Target, large ribosomal subunit protein bL25 from Planctomycetota: MGHETPTIQVAVRERTGTRYAKRLRNSGRLPAVIYGGSGEPTHVSVDALEAVDHLRSGVHVMEVAVEGGSTDTCLVKELQFGYLGDDLVHIDFARVDLDQIVTVNVPVNLTGTAKGTKQDGAMLVVIRSEIEVRCMVKDIPSEITADITEMMEAITIGELALPDGVEALLDPEKHIAHIAIKAEEEVEETDAEALDVDIDETEPEVITEKTEEPQSGGESEG

Starting minibinder, 64 residues: GLEELREEFKRRLEKIKSPQQRRLAAIEFRLLFNKLKERRGGGDDDEELERRLREFMRRAFRPQ

Predicted starting complex, target first:
């Protein structure tokens, strides 16, 4: 049965730009845009805490009620985070119909402790924390749960229990996670990693957090 | 108190495997925590925000 779609109140913004966006965020609101459908993009603001609370609960679809205007069913298409990833700075809402077929990335929640990790030196390696699925907007799951308790070597996309109406787009044979035995030494510089990875003793290489986004250079800052 | 909640949150945050969910949880906690600290002194609102932070913690780290 479909889950109730939360409603979020938004206010139309008359001013845009980095300076005004910063003022919004400092006042506890987030800039957002509503686009798609037959209308022009509408720039709005939304209460930050309310928005994050819904997003945290796994909501992909919201009824976005524009103050003094109409309410549209919207898919949360994109979240923009600050450079360090410690702030949410912008939300993109796409107008959709509940019966519309969309493609969305849904988190995979691995539960349980795999039997394979009981081997000496074994560790769980998560290859995909999200998978891309196709479904009706009304059928988008907040997450896909996979119990890995009985996993000995790997779990694949084909082994996931997908809700009715949800289709994974990736090859069912692709791995979501697997058990690896830690090799003691992989000293080859050419195959292992780039040599410059040993810059720091405990360098946590954030994969591509600083990679160019659609907002290259971020928003203009006043 | 609030600092104990903050340390407990940090310990539990490391257990969230989804990068986006970790990010969102951290953001929500910070917003709630800052709202509580922004208020003047300890009062009824302080107790309410602390209760909301505890509720948030309970929801954020349930095994569902």
């Amino acid at each position: 049965m479909g889950h109730e779609t939360p409603t979020i109140q938004v206010a139309v913004r008359e001013r845009t730009g980095t300076r005004y966006a910063k003022r919004l965020r400092n006042s506890g609101r987030l800039p957002a845009v509503i686009y798609g459908g037959s209308g022009e993009p509408t720039h709005v603001s939304v209460d930050a805490l309310e928005a994050v609370d819904h997003l945290r609960s796994g909501v992909h679809v919201m009824e976005v009620a524009v103050e003094g205007g109409s309410t549209d069913t919207c898919l949360v298409k994109e979240l923009q985070f600050g450079y360090l990833g410690d702030d949410l700075v912008h939300i993109d809402f796409a107008r959709v119909d509940l019966d519309q077929i969309v493609t969305v990335n849904v988190p995979v929640n691995l539960t349980g402790t795999a039997k394979g990790t009981k081997q000496d030196g074994a560790m769980l390696v998560v290859i995909r924390s999200e998978i891309e699925v196709r479904c009706m907007v009304k059928d988008i799951p907040s997450e896909i749960t996979a119990d890995i308790t009985e996993m000995m070597e790997a779990i694949t996309i084909g082994e996931l229990a997908l809700p009715d109406g949800v289709e994974a787009l990736l090859d069912p044979e692709k791995h979501i996670a697997h058990i690896a035995i830690k090799a003691e030494e992989e000293v080859e510089e050419t195959d292992a990693e780039a040599l410059d990875v040993d810059i720091d003793e405990t360098e946590p290489e954030v994969i591509t957090e600083k990679t160019e986004e659609p907002q290259s250079g971020g928003e203009s800052e006043g | 108190g609030l600092e104990e909640l903050r340390e407990e949150f940090k310990r539990r945050l490391e257990k969230i495997k989804s990068p986006q969910q970790r990010r969102l949880a951290a953001i929500e906690f910070r917003l709630l925590f800052n709202k509580l600290k922004e208020r003047r002194g300890g009062g009824d609102d302080d107790e309410e925000l602390e209760r909301r932070l505890r509720e948030f913690m309970r929801r954020a780290f349930r095994p569902q």

The site combined nonpolar target residues (Ala48, Leu49, Val52, Leu55, Phe81 and Leu88) with charged ones (Asp53, Arg56, Asp86 and Asp87). The binder met it mainly through helix 2, with further contacts from helix 3. All structures and binding outcomes here were computed, and none was measured.

## I27T

Binder Ile27, in helix 2, lay against target Phe81, Asp86, Asp87 and Leu88. For this binder, I27T was predicted to be roughly binding-neutral, so the starting design remained the reference. In a shifted pose, Thr27 hydrogen-bonded to the backbone of target Asp86 and Leu88, perhaps offsetting the lost packing.

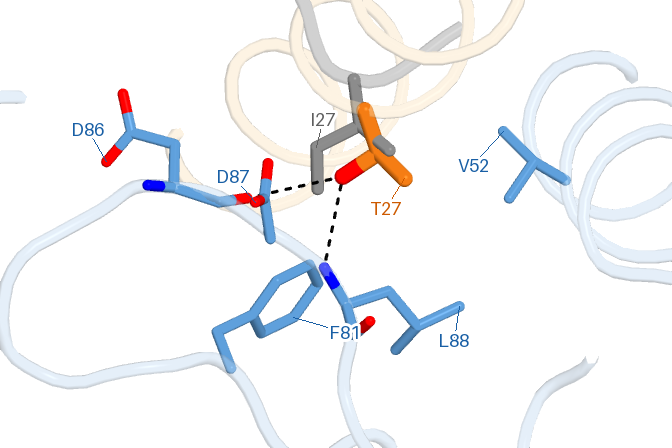
I27T near target Phe81, Asp86 and Leu88, with the old side chain gray, the new one orange and target residues blue. Here and below, any dashes link polar atoms that lie close in one sampled model; the text follows the consensus of the predictions, so the two can differ.

## E28D

Binder Glu28, in helix 2, contacted target Val52 and the like-charged Asp53, and formed a salt bridge with Arg56. In predicted binding, the E28D variant was essentially unchanged, and it was not kept. Asp28 preserved these interactions, suggesting that either acid could reach target Arg56.

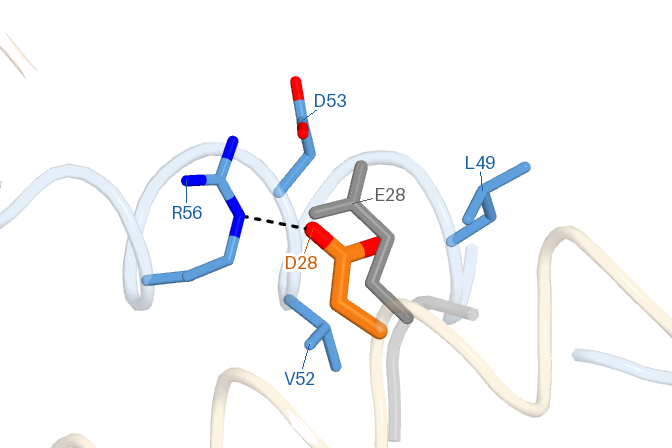
E28D beside target Val52, Asp53 and Arg56.

## Q20I + L31M

In binder helix 2, Gln20 grazed target Leu79 and Glu130, while Leu31 rested on target Ala48 and Leu49. The Q20I + L31M variant was computed to bind about as well as the reference, which stayed in place. Ile20 only brushed target Glu130, and Met31 kept leucine's partners and added Val52, apparently serving as a comparable nonpolar side chain.

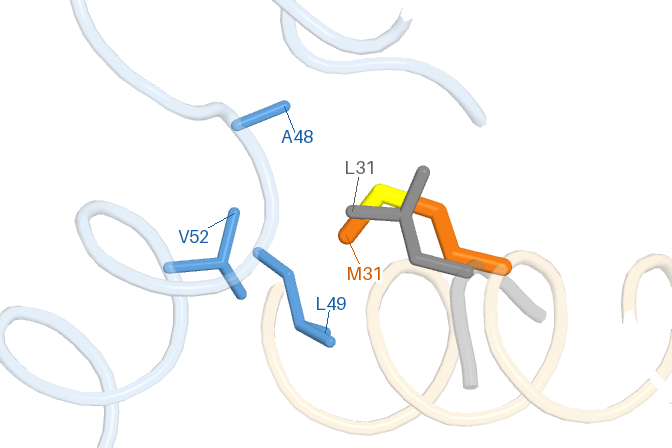
L31M with target Ala48, Leu49 and Val52.

## Q20L + L24E

This pair changed the binder's lightly engaged Gln20 and, a turn along helix 2, Leu24, which sat against target Leu55, Arg56 and Phe81. Predicted binding moved sharply downward, and the pair was dropped. No reliable pose emerged. Placing a charge among nonpolar target residues was a plausible cause, although L24E was not tested alone.

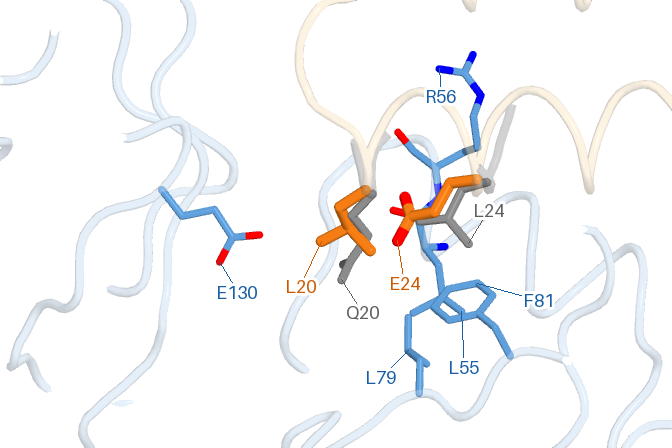
Q20L + L24E laid onto the earlier pose, near target Leu55, Arg56, Phe81 and Glu130.

## I27K

I27K put a positive charge where binder Ile27 met target Phe81, Asp86, Asp87 and Leu88. Carrying it, the binder was expected to bind less well than the reference, so isoleucine stayed. The pose was uncertain. Despite the nearby target aspartates, lysine may have been too long and too costly to bury.

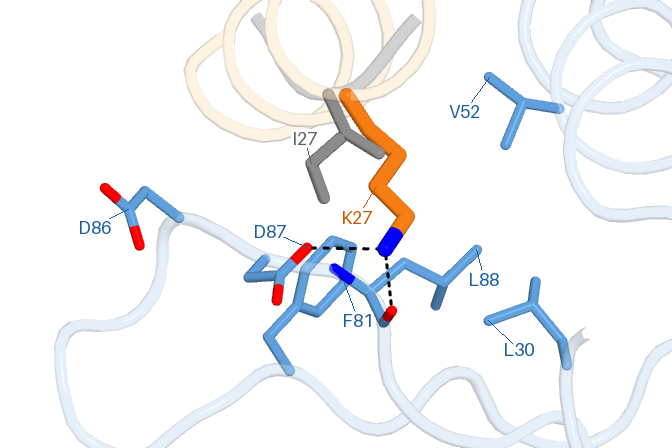
I27K among target Phe81, Asp86, Asp87 and Leu88.

## K17T + K35R

Binder Lys17, in a loop, skimmed target Leu124, and Lys35, in helix 2, skimmed target Leu49. K17T + K35R was predicted to help binding, and this variant became the reference. The pose shifted, with Arg35 forming a salt bridge to target Asp47 and lying against Leu49. Thr17 lightly touched target Leu110, and binder Ala60 met target Arg56. Arginine's longer reach probably contributed, but the swaps were not separated.

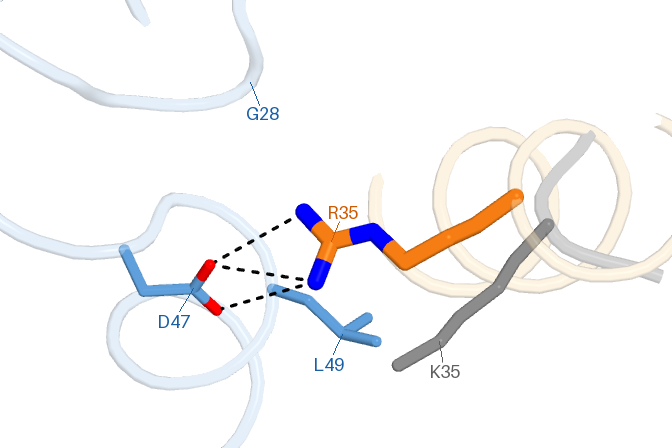
K35R beside target Asp47 and Leu49.

## E14K + L49E

Neither Glu14 in binder helix 1 nor the binder's own Leu49 in helix 3 contacted the target steadily. In modelled binding, the E14K + L49E variant was impaired, and it was set aside. The new residues also lacked steady contacts, but the pose moved and binder Ala60 left target Arg56. An indirect effect on helix packing was possible.

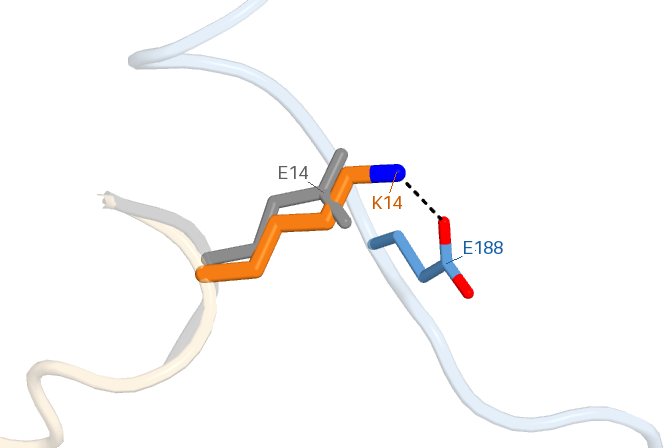
E14K with target Glu188, the old binder laid onto the new pose.

## I27R + N34Y

Binder Ile27 now touched target Val52, Phe81, Asp86 and Asp87, whereas Asn34, also in helix 2, had no lasting partner. Against the reference, the computed binding of I27R + N34Y was far worse, and neither swap was kept. The complex could not be modelled confidently. As with lysine, a long cation may have fitted poorly at position 27, though Tyr34 could have contributed.

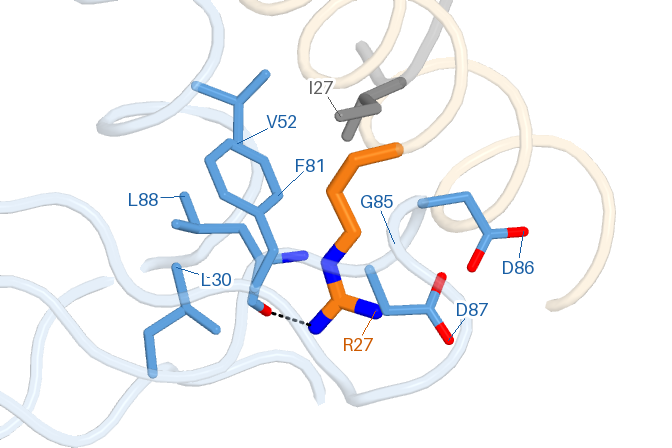
I27R among target Val52, Phe81, Asp86 and Asp87.

## R35N

R35N replaced the binder arginine that paired with target Asp47 and leaned on Leu49. The predicted direction of binding was downward, so Arg35 was retained. Asn35 made no steady target contact. This single swap suggested that a short, neutral side chain could replace neither the salt bridge nor the packing.

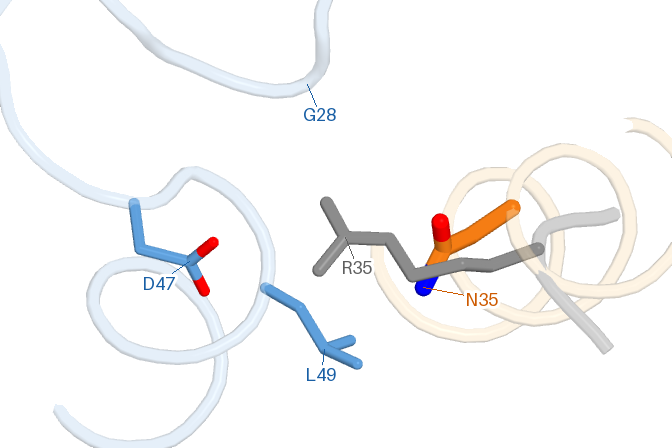
R35N near target Asp47 and Leu49.

## F33Y + R35A

These helix 2 swaps changed binder Phe33, which had no stable target contact, and Arg35, the partner of target Asp47 and Leu49. Carrying both, the binder fell below the reference in predicted binding, and they were discarded. Tyr33 gained no partner, and Ala35 only grazed target Leu49. The lost salt bridge was again a likely factor.

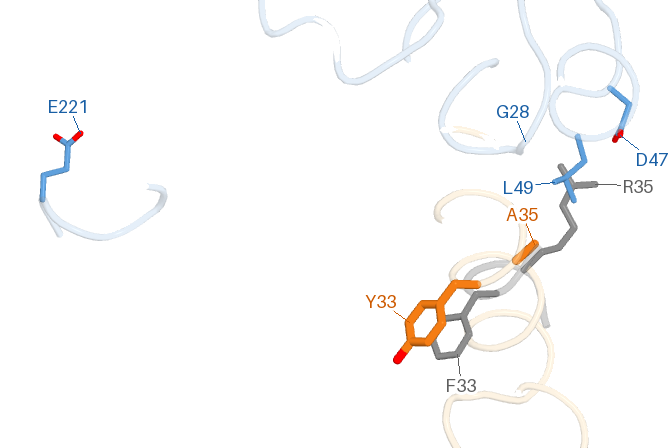
F33Y + R35A with target Asp47, Leu49 and Glu221.

## L24V + I27L

Binder Leu24 and Ile27 both contacted target Phe81, at the heart of the nonpolar patch. L24V + I27L was predicted to hinder binding severely and was not adopted. No dependable pose was obtained. Both swaps preserved nonpolar character, so side-chain length or branching probably mattered at one or both positions.

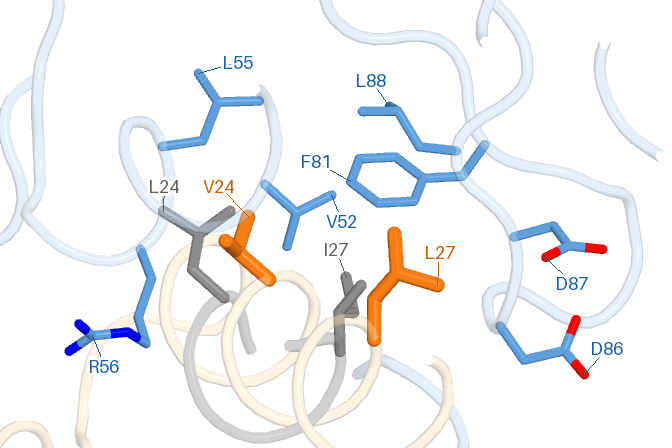
L24V + I27L around target Val52, Leu55, Arg56 and Phe81.

## E14L + L24Y

Binder Glu14 had no steady target partner, while Leu24 nestled against target Leu55, Arg56 and Phe81. In computed binding, the E14L + L24Y variant was greatly impaired, and the reference stood. Leu14 remained unengaged, and in a shifted pose Tyr24 kept only target Arg56. The ring may have been too bulky for the space leucine filled.

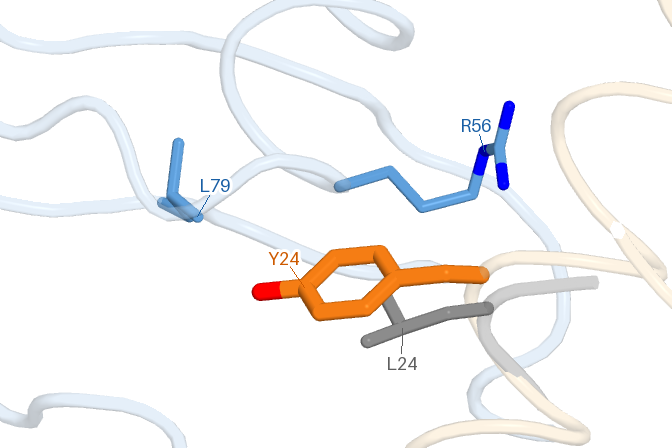
L24Y with target Arg56 and Leu79, the old binder laid onto the new pose.

## R59V + A60E

In binder helix 3, Arg59 formed a salt bridge with target Asp53 close to the like-charged Arg56, which binder Ala60 touched. Compared with the reference, R59V + A60E was predicted to bind worse and was dropped. Val59 lost contact, while Glu60 paired with target Arg56. The new salt bridge apparently did not make up for the interactions removed.

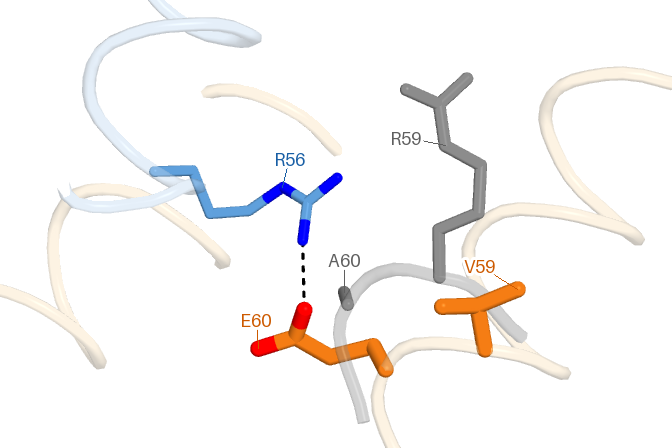
R59V + A60E with target Arg56, the old binder laid onto the new pose.

## L31V + R35S

Binder Leu31 covered target Ala48, Leu49 and Val52, and binder Arg35 engaged target Asp47 and Leu49. With L31V + R35S, expected binding went steeply downward, and neither swap was retained. The pose was unresolved, but shortening both side chains may have left target Leu49 poorly covered and Asp47 unpaired.

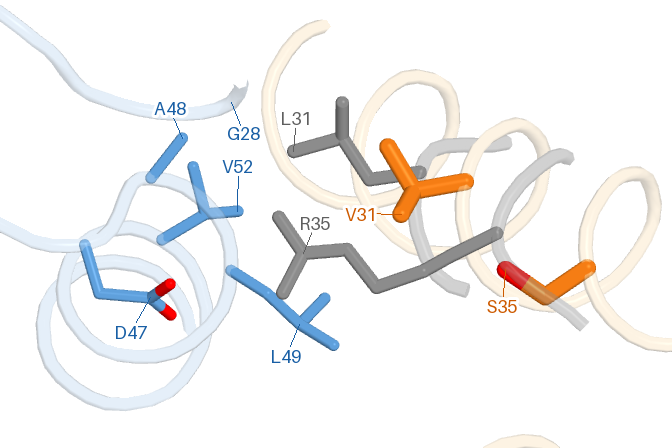
L31V + R35S near target Asp47, Ala48, Leu49 and Val52.

## P19E + Q20N

Early in binder helix 2, Pro19 rested on target Ser129, and Gln20 brushed target Leu79, Phe81 and Glu130. Carrying P19E + Q20N, the binder improved in predicted binding and became the reference. Glu19 made a backbone hydrogen bond with target Ser129. Asn20 packed against target Phe81 and Glu130, hydrogen-bonding to the latter, and binder Thr17 settled onto target Val108, Leu110 and Val126. The pair seemed to seat this end of the helix more closely, though neither swap could be credited alone.

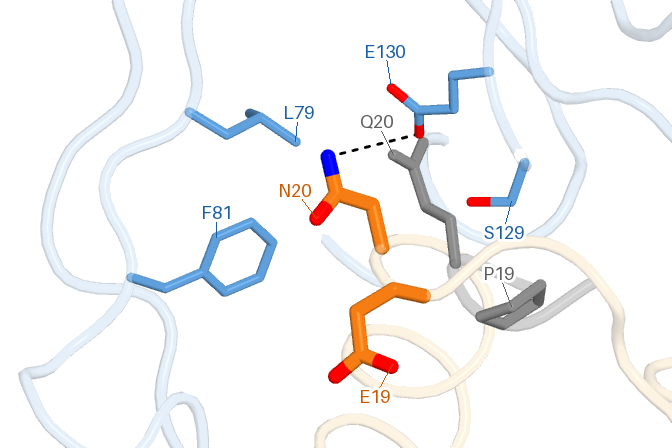
P19E + Q20N beside target Phe81, Ser129 and Glu130.

## L24E + R30H

Binder Leu24 contacted target Leu55, Arg56 and Phe81, and Arg30, further along helix 2, hydrogen-bonded to the backbone of target Asp86. L24E + R30H was predicted to hinder binding strongly and was rejected. No trustworthy pose resulted. The earlier variant with Glu24 behaved similarly, pointing to the buried charge, although histidine may also have lost the backbone bond.

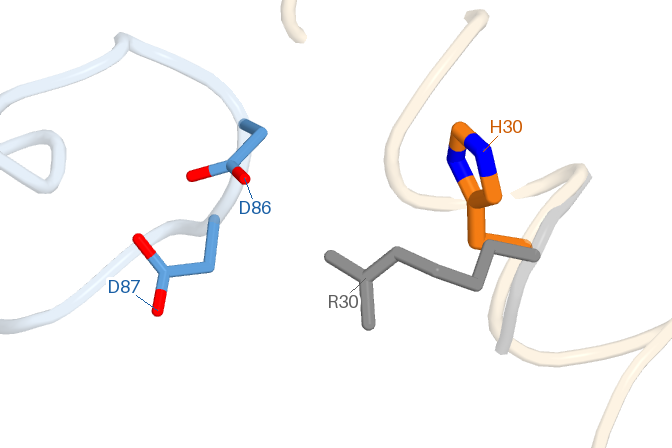
R30H near target Asp86 and Asp87, the variant laid onto the earlier pose.

## P63N

Binder Pro63, in the C-terminal loop, made no persistent target contact. In predicted binding, the P63N variant was improved, and it became the reference. Asn63 had no steady partner either, so the contacts did not explain the gain.

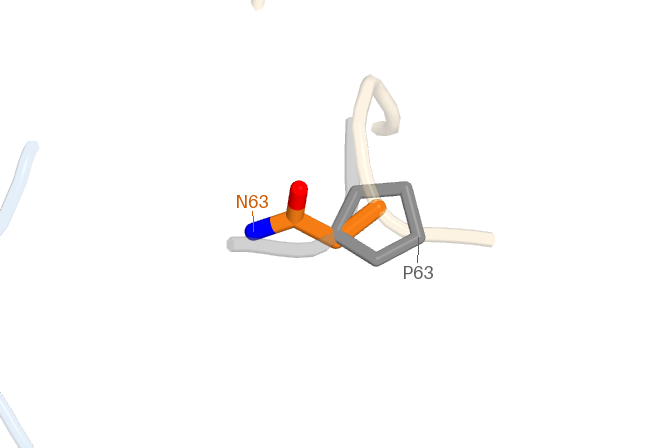
P63N, with no target residue close enough to draw.

## L32Y

Binder Leu32, in helix 2, lay against target Leu49. The computed binding of L32Y was far worse than that of the reference, so leucine stayed. Tyr32 still touched target Leu49, but binder Thr17 and Gln21 lost their hydrogen bonds to the backbone of target Leu110 and Leu55, respectively. The larger ring may have disturbed how the helix sat.

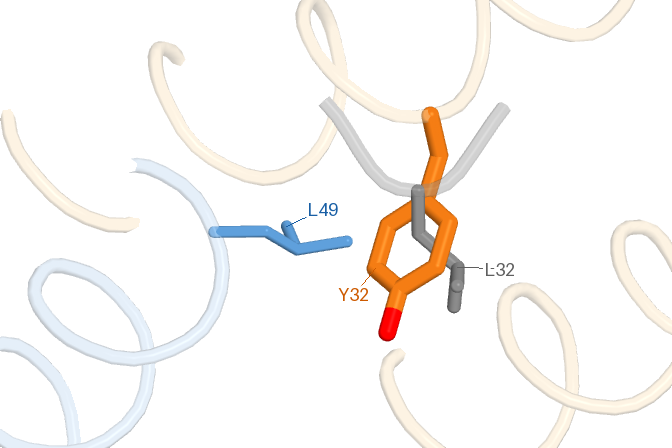
L32Y beside target Leu49.

## Best design and target preferences

The best design carried K17T + P19E + Q20N + K35R + P63N and was predicted to bind far better than the start, with a confidently modelled interface.

Final sequence: GLEELREEFKRRLEKITSENQRRLAAIEFRLLFNRLKERRGGGDDDEELERRLREFMRRAFRNQ

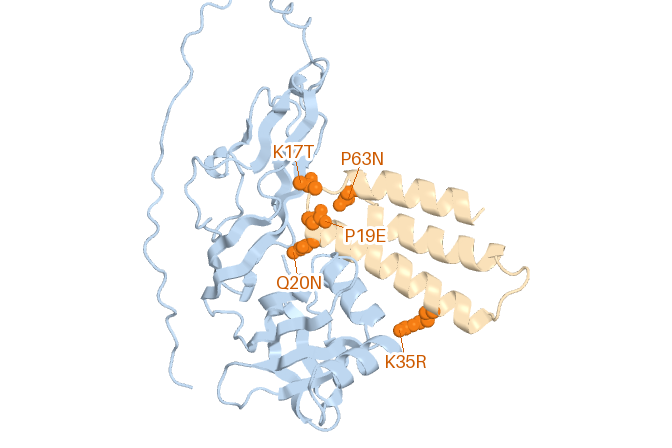
The final complex, with the target pale blue, the binder pale orange and side chains that differ from the start as orange spheres.

The predictions favored a closely fitted nonpolar face on binder helix 2, with Leu24 and Ile27 against target Phe81, and Leu31 and Leu32 against target Leu49. Threonine was tolerated at binder position 27 and methionine at 31.

Around that face, they favored an acid at binder position 28 for target Arg56, and arginines at 35 and 59 for target Asp47 and Asp53. Binder Thr17, Glu19 and Asn20 together extended the interface toward target Leu110, Ser129 and Glu130, while binder Asn63 was preferred for no evident reason.

Single swaps argued against lysine at binder position 27, tyrosine at 32 and asparagine at 35. Paired swaps, with less certainty about the cause, argued against charging or resizing Leu24, placing arginine at 27, shortening Leu31 and Arg35 together, or trading Arg59 for a salt bridge from position 60.